User: A tyrosine on one of the target's loops has three binder side chains resting against it. The target is an IrrE N-terminal-like domain-containing protein from Oscillospiraceae, and the binder is a 75-residue minibinder.

Target sequence: MKHDLNEVYKDLEQADIAVVPYQFHHLKSVSLAEEKVVGIDRSKIDGCAEEYTILIHEKGHFDSGAFYTASSPYPIKEQAECRADRAAILQYIPLDELRECLRHGIVEPWDLAEHFGVTEEFMRKSIGYYRDVMGIVL

Starting binder: MRIVTIRARVKPGSPLDEARRALVADVHIDIDDSFSEERKDRLTRRMAEVYRADLAAAGVPDSDLEIEVTSEYVN

Here is the predicted structure of the unmutated complex.
């Protein structure tokens, strides 16, 4: 499976979600539910892996329906972020593909991150999700 | 293409320090013609909220801001 920006931009287009450049002061991105827009600040993003990771995460908000506002309580924001990450992991870090990587000796988080086109931080989160949340033996 | 301009200024008499005042700047958003006119309108209105929320998170309260949103069509 090919994991690159072309993949996620195609997926976003098919879901009728537009990506719009925007200069933030603190944020790197935002998902606007009703407008079906992802605002992204590429000046705060370092490289294709980070952009890909951000875009699959933001698409996860739409896939899970997990949105919040600036005024939402922290537990609500945290839950929504987890649900967005879960959706992104299930679609873009598929369990079958992850297991195939492990079977072929691609086992370190940095090596897996390179395979899936994501940041190492997101790869570690994905592995932890499968192992610790879903209880899957990897 | 619709270009949305958010023009922002710190209100007269605001107690904001110079570092925070420097954060208040105009922003331009390009909305291409793949958007319907209704969707362009919704996004135009929403972007003012996004601007205010981002600045508030950066330490510039909404009460210290004057914001004007304008838009124009370009090729």
């Amino acid at each position: 499976m090919k994991h690159d920006l072309n993949e996620v931009y195609k997926d976003l287009e098919q879901a009728d979600i537009a990506v719009v450049p925007y200069q933030f002061h603190h944020l790197k991105s935002v998902s606007l539910a009703e407008e079906k827009v992802v605002g992204i600040d590429r000046s705060k993003i370092d490289g294709c892996a980070e952009e890909y990771t951000i875009l699959i995460h933001e698409k996860g908000h739409f896939d899970s329906g997990a949105f919040y506002t600036a005024s939402s309580p922290y537990p609500i924001k945290e839950q929504a972020e987890c649900r967005a990450d879960r959706a992104a992991i299930l679609q873009y870090i598929p369990l079958d593909e992850l297991r195939e990587c492990l079977r072929h000796g691609i086992v370190e988080p940095w090596d897996l991150a390179e395979h899936f086109g994501v940041t190492e931080e997101f790869m570690r989160k994905s592995i932890g999700y499968y192992r610790d949340v879903m209880g899957i033996v990897l | 293409m619709r270009i949305v301009t958010i023009r922002a200024r710190v209100k007269p008499g605001s107690p904001l320090d110079e570092a925070r005042r420097a954060l208040v700047a105009d922003v331009h958003i390009d909305i291409d013609d793949s958007f319907s006119e209704e969707r362009k309108d919704r996004l135009t209105r929403r972007m003012a909220e996004v601007y205010r929320a981002d600045l508030a998170a950066a330490g510039v309260p909404d009460s210290d801001l004057e914001i004007e949103v304008t838009s124009e069509y370009v090729n």

How do they fit together?

Model: These structures and binding outcomes are all predictions, untested by experiment. The target's Tyr22 meets binder Val27, Ile29 and Met47. The binder's second helix runs from target Asp16 and Glu35, past Leu32, to the loop bearing His25 and His26. Each variant is compared with the parent, the best design up to that point.

User: What does changing binder arginine 39 to isoleucine do?

Model: Arg39, on the second helix, forms a salt bridge with target Asp16 and hydrogen bonds to the backbone of Asp16, Glu35 and Lys36. The variant is predicted to bind far worse. No reliable pose emerges, probably because isoleucine offers neither a charge nor side-chain hydrogen bonds.

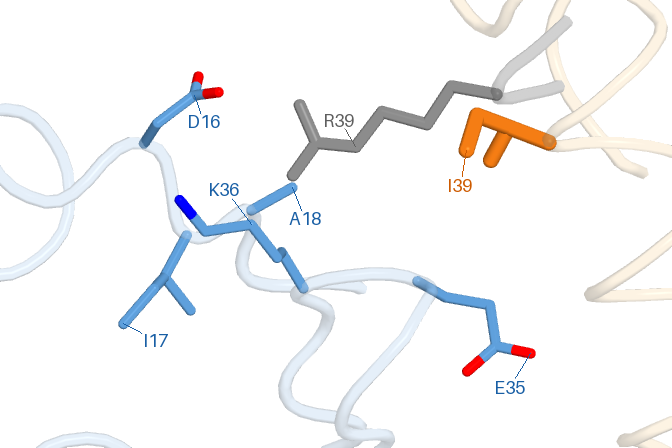
Arginine 39 to isoleucine near target Asp16, Glu35 and Lys36, with the old side chain gray, the new one orange and target residues blue. Here and below, any dashes link polar atoms that lie close in one sampled model; only those that persist from model to model count as bonds in the text.

User: What about leucine 23 to tyrosine with tyrosine 51 to phenylalanine?

Model: Leu23, on the first helix, lies against target His25 and hydrogen bonds to it through its own backbone, while Tyr51 only grazes target Tyr22. The modelled interaction gets much weaker. The binder has no dependable placement, and either change could be responsible.

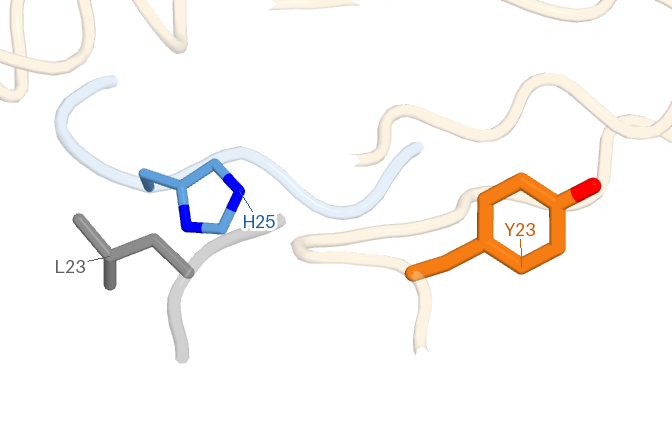
Leucine 23 to tyrosine beside target His25, overlaid on the parent's pose.

User: And methionine 47 to phenylalanine with alanine 58 to glutamine?

Model: Both are on the second helix, where Met47 leans on target Tyr22 and Ala58 brushes His25 and His26. The pair is predicted to destabilize the complex greatly. The pose is uncertain; either larger side chain might crowd the interface.

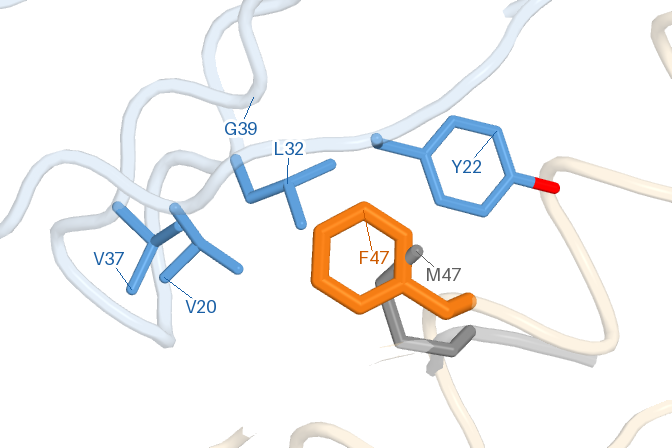
Methionine 47 to phenylalanine among target Val20, Tyr22, Leu32 and Val37.

User: How does arginine 42 to asparagine fare alongside alanine 58 to histidine?

Model: Arg42 skims target Glu34 and Glu35, and Ala58 skims the two histidines. This variant is expected to be a far weaker binder. No trustworthy pose results, and such faint original contacts do not explain why.

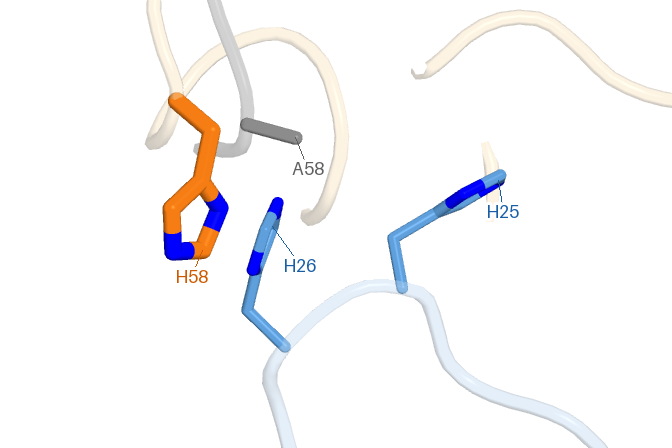
Alanine 58 to histidine near target His25 and His26.

User: What follows from isoleucine 3 to valine with alanine 57 to leucine?

Model: Ile3, on the first strand, has no lasting target contact, and Ala57 hydrogen bonds through its backbone to target His26. The changes are predicted to strengthen binding, and both pass into the new parent. Val3 stays out of contact, while Leu57 rests on His26 and Leu27 in place of that bond. Binder Asp54 gains a hydrogen bond to the Leu27 backbone, though binder Leu23 loses its packing on His25. Leucine's greater nonpolar reach is a plausible reason, but neither change is tested alone.

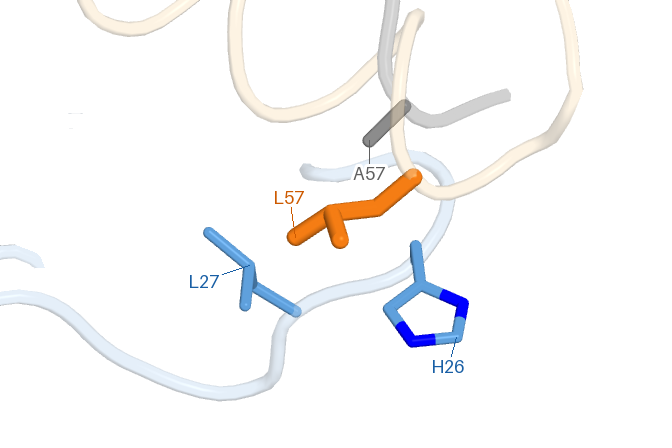
Alanine 57 to leucine beside target His26 and Leu27.

User: Suppose arginine 39 goes to glutamate?

Model: That reverses the charge of the residue bonded to target Asp16 and the backbone of Glu35 and Lys36. The modelled interaction weakens sharply. No convincing pose is found; glutamate cannot donate those hydrogen bonds and would likely be repelled by Asp16.

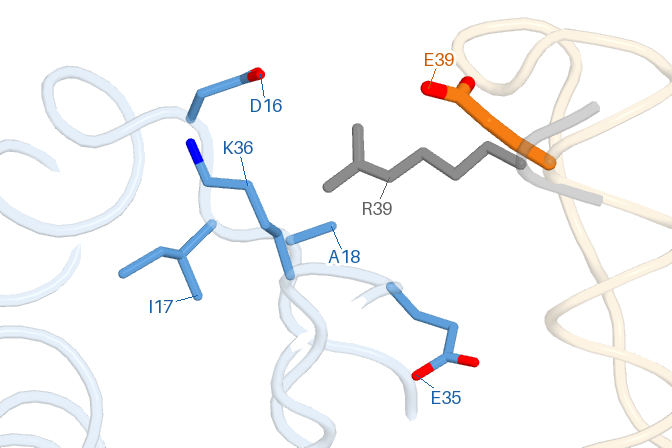
Arginine 39 to glutamate near target Asp16, Glu35 and Lys36.

User: What happens with valine 27 to alanine?

Model: Binder Val27, on the second strand, sits against target Tyr22. The variant is predicted to bind far better and becomes the parent. Ala27 keeps the tyrosine contact, and binder Ile29 and Phe35 now also reach target Val20. The smaller side chain may let the strand settle closer, bringing nearby hydrophobic groups onto the target.

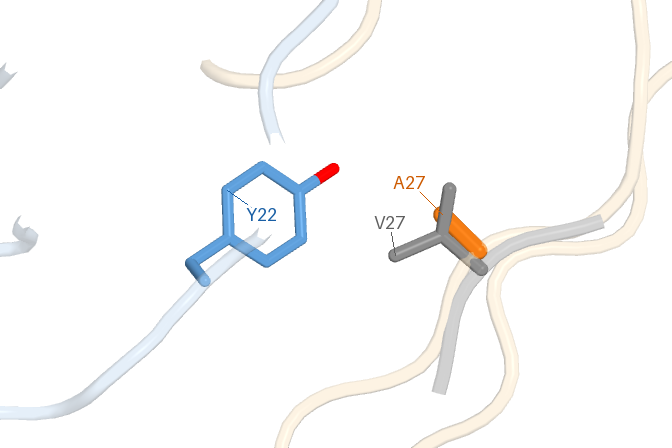
Valine 27 to alanine beside target Tyr22.

User: And leucine 43 to isoleucine with alanine 58 to serine?

Model: In this parent, Leu43 presses on target Val37, and Ala58 hardly meets His25 and His26. The pair is predicted to weaken binding greatly. Ile43 touches Glu35 as well as Val37, and Ser58 remains peripheral. Other contacts appear, but binder Ile29 leaves target Val20 and binder Val50 trades target Leu32 for Phe24. Both new residues suit helices less well, so either might disturb the fit.

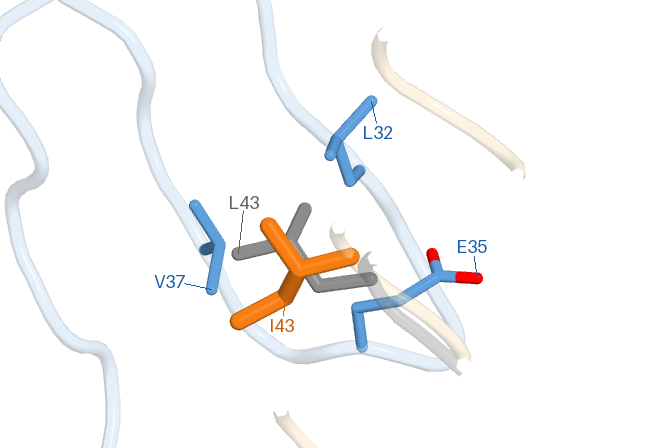
Leucine 43 to isoleucine near target Leu32, Glu35 and Val37.

User: What about glutamate 49 to leucine?

Model: Glu49, on the second helix, has just a glancing contact with target Thr69. The variant is expected to be a much weaker binder. Leu49 finds no stable partner, binder Val50 gains target Phe24, and binder Ile29 loses target Val20. These small shifts do not readily explain so large an effect.

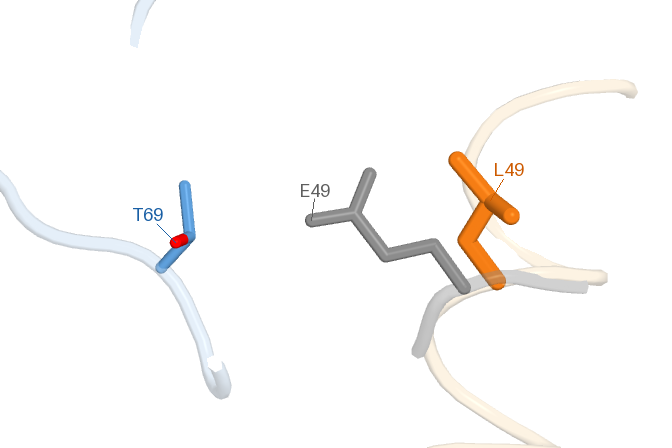
Glutamate 49 to leucine near target Thr69.

User: How does arginine 39 to leucine turn out?

Model: Arg39 still links target Asp16 with Glu35 and Lys36. The change is predicted to destabilize the complex severely. Leu39 makes no consistent contact. Binder Val50 and Asp54 add packing on the histidine loop, while target Val20 and Leu32 lose binder Ile29 and Val50, respectively. Hydrophobic bulk seems a poor substitute for polar bonds here.

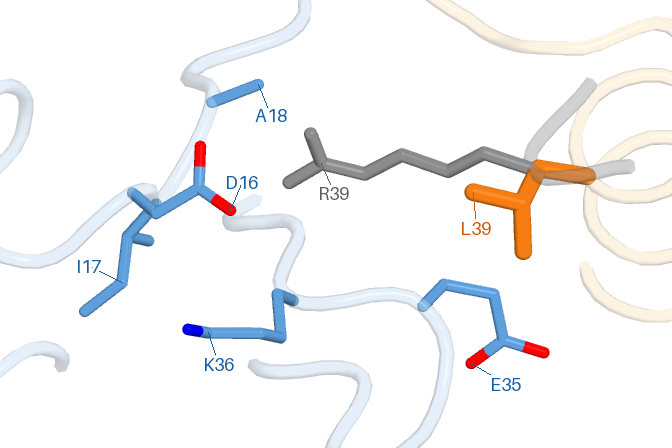
Arginine 39 to leucine near target Asp16, Glu35 and Lys36.

User: And arginine 39 to alanine?

Model: This trims the side chain bonded to target Asp16, Glu35 and Lys36 to a methyl group. The modelled interaction gets far weaker. Ala39 holds no contact, and the interface shifts as it does with leucine. Since alanine is unlikely to clash, the missing arginine bonds are the probable cause.

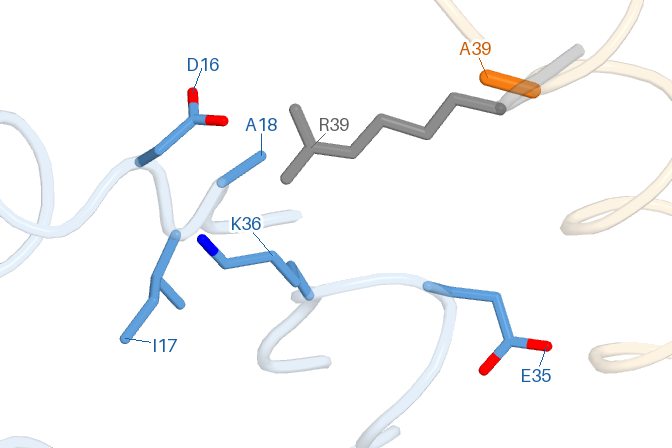
Arginine 39 to alanine near target Asp16, Glu35 and Lys36.

User: What does arginine 39 to glutamine give?

Model: A neutral amide takes the place of the group making the salt bridge and backbone bonds. The variant is predicted to bind much worse. Gln39 has no steady partner, and the same contacts with target Val20 and Leu32 disappear. Glutamine can donate hydrogen bonds, but apparently lacks the necessary reach or charge.

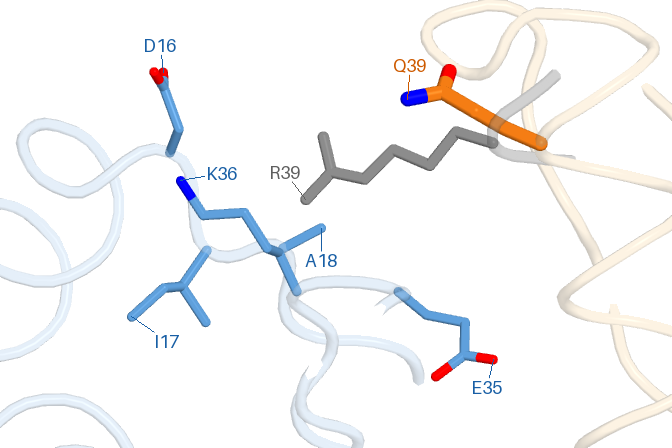
Glutamine replacing arginine 39 near target Asp16, Glu35 and Lys36.

User: What about leucine 23 to arginine with isoleucine 29 to alanine?

Model: Leu23 makes its backbone hydrogen bond to target His25, and Ile29, on the second strand, spans target Val20 and Tyr22. Together the changes are predicted to weaken binding substantially. Arg23 lies against His25 without that bond, and Ala29 reaches only Tyr22. Either the lost bond or the reduced hydrophobic cover could account for it.

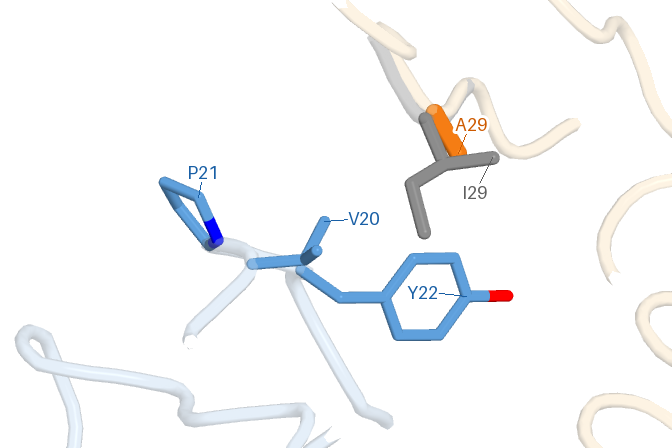
Isoleucine 29 to alanine beside target Val20, Pro21 and Tyr22.

User: And arginine 39 to lysine with leucine 57 to alanine?

Model: Arg39 holds target Asp16, Glu35 and Lys36, while Leu57 covers target His26 and Leu27. The variant is expected to be a far weaker binder. Lys39 retains only Glu35, through packing and a bond to its backbone, and Ala57 retains only His26. Binder Ile29 and Leu43 also lose their target valines. Lysine's single amino group probably cannot reproduce arginine's network, although the change at 57 may contribute.

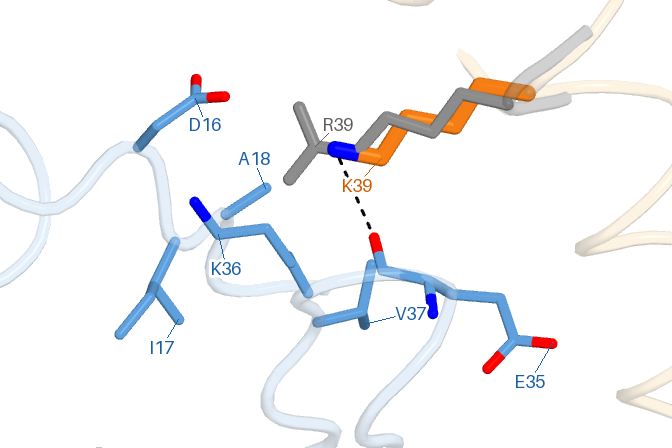
Arginine 39 to lysine near target Asp16, Glu35, Lys36 and Val37.

User: What does alanine 58 to isoleucine do?

Model: Ala58 makes only light contact with target His25 and His26. The change is predicted to weaken binding. Ile58 packs against both histidines, and binder Val50 gains target Phe24, so the contacts do not explain the outcome. A branched side chain may fit awkwardly at this end of the helix.

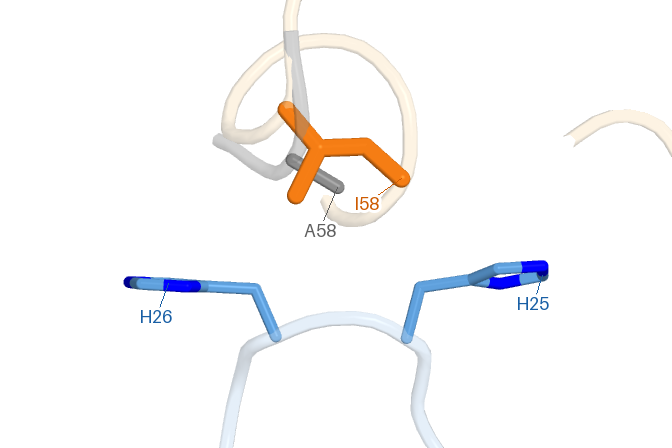
Alanine 58 to isoleucine beside target His25 and His26.

User: What about phenylalanine 35 to methionine with arginine 39 to glutamate?

Model: Phe35, in a binder loop, covers target Ala18, Val20 and Val37, next to Arg39's bonds with Asp16, Glu35 and Lys36. The modelled interaction becomes much weaker. Met35 merely brushes Ala18 and Val37, and Glu39 has no lasting contact. Glutamate alone is predicted to be very damaging in an earlier parent, so methionine's share is unclear.

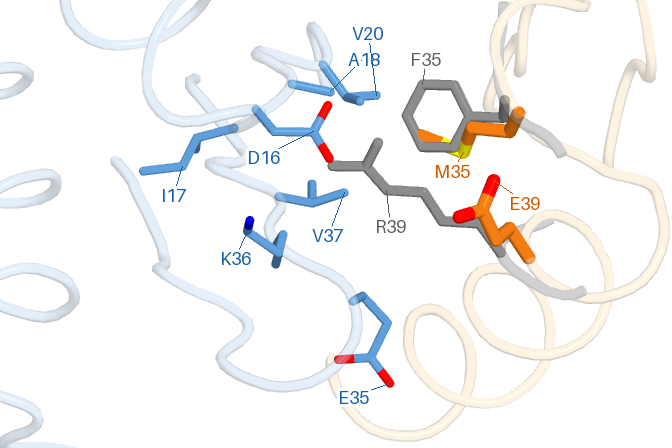
Phenylalanine 35 to methionine and arginine 39 to glutamate near target Asp16, Ala18, Val20, Glu35 and Val37.

User: Which design is best overall?

Model: The best carries isoleucine 3 to valine, valine 27 to alanine and alanine 57 to leucine. It is predicted to bind far better than the starting design, with a confidently modelled interface.

Final binder: MRVVTIRARVKPGSPLDEARRALVADAHIDIDDSFSEERKDRLTRRMAEVYRADLALAGVPDSDLEIEVTSEYVN

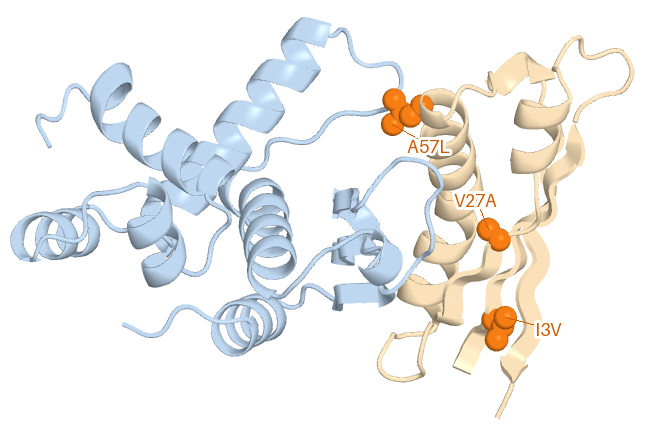
The whole final complex, with the target pale blue, the binder pale orange and side chains that differ from the start as orange spheres.

User: What does this target want from a binder?

Model: The predictions favor arginine at binder position 39, pairing with target Asp16 and bonding to the backbone of Asp16, Glu35 and Lys36. Nonpolar, neutral polar and acidic replacements all fare poorly, as does the variant containing lysine.

Against target Tyr22, they favor a small alanine at binder 27, with hydrophobic Ile29 and Met47 alongside. Binder Phe35, Leu43 and Val50 cover the target's nonpolar Ala18, Val20, Val37 and Leu32, while binder Arg46 pairs with target Glu35. At the histidine loop, the preferred design uses Asp54 to bond to the target backbone, with leucines at 23, 55 and 57 for packing. Support for these other positions comes from contacts or paired changes, so it is less direct.

Besides replacing Arg39, the predictions argue against leucine at binder 49 and isoleucine at 58, where added packing still comes with weaker modelled binding.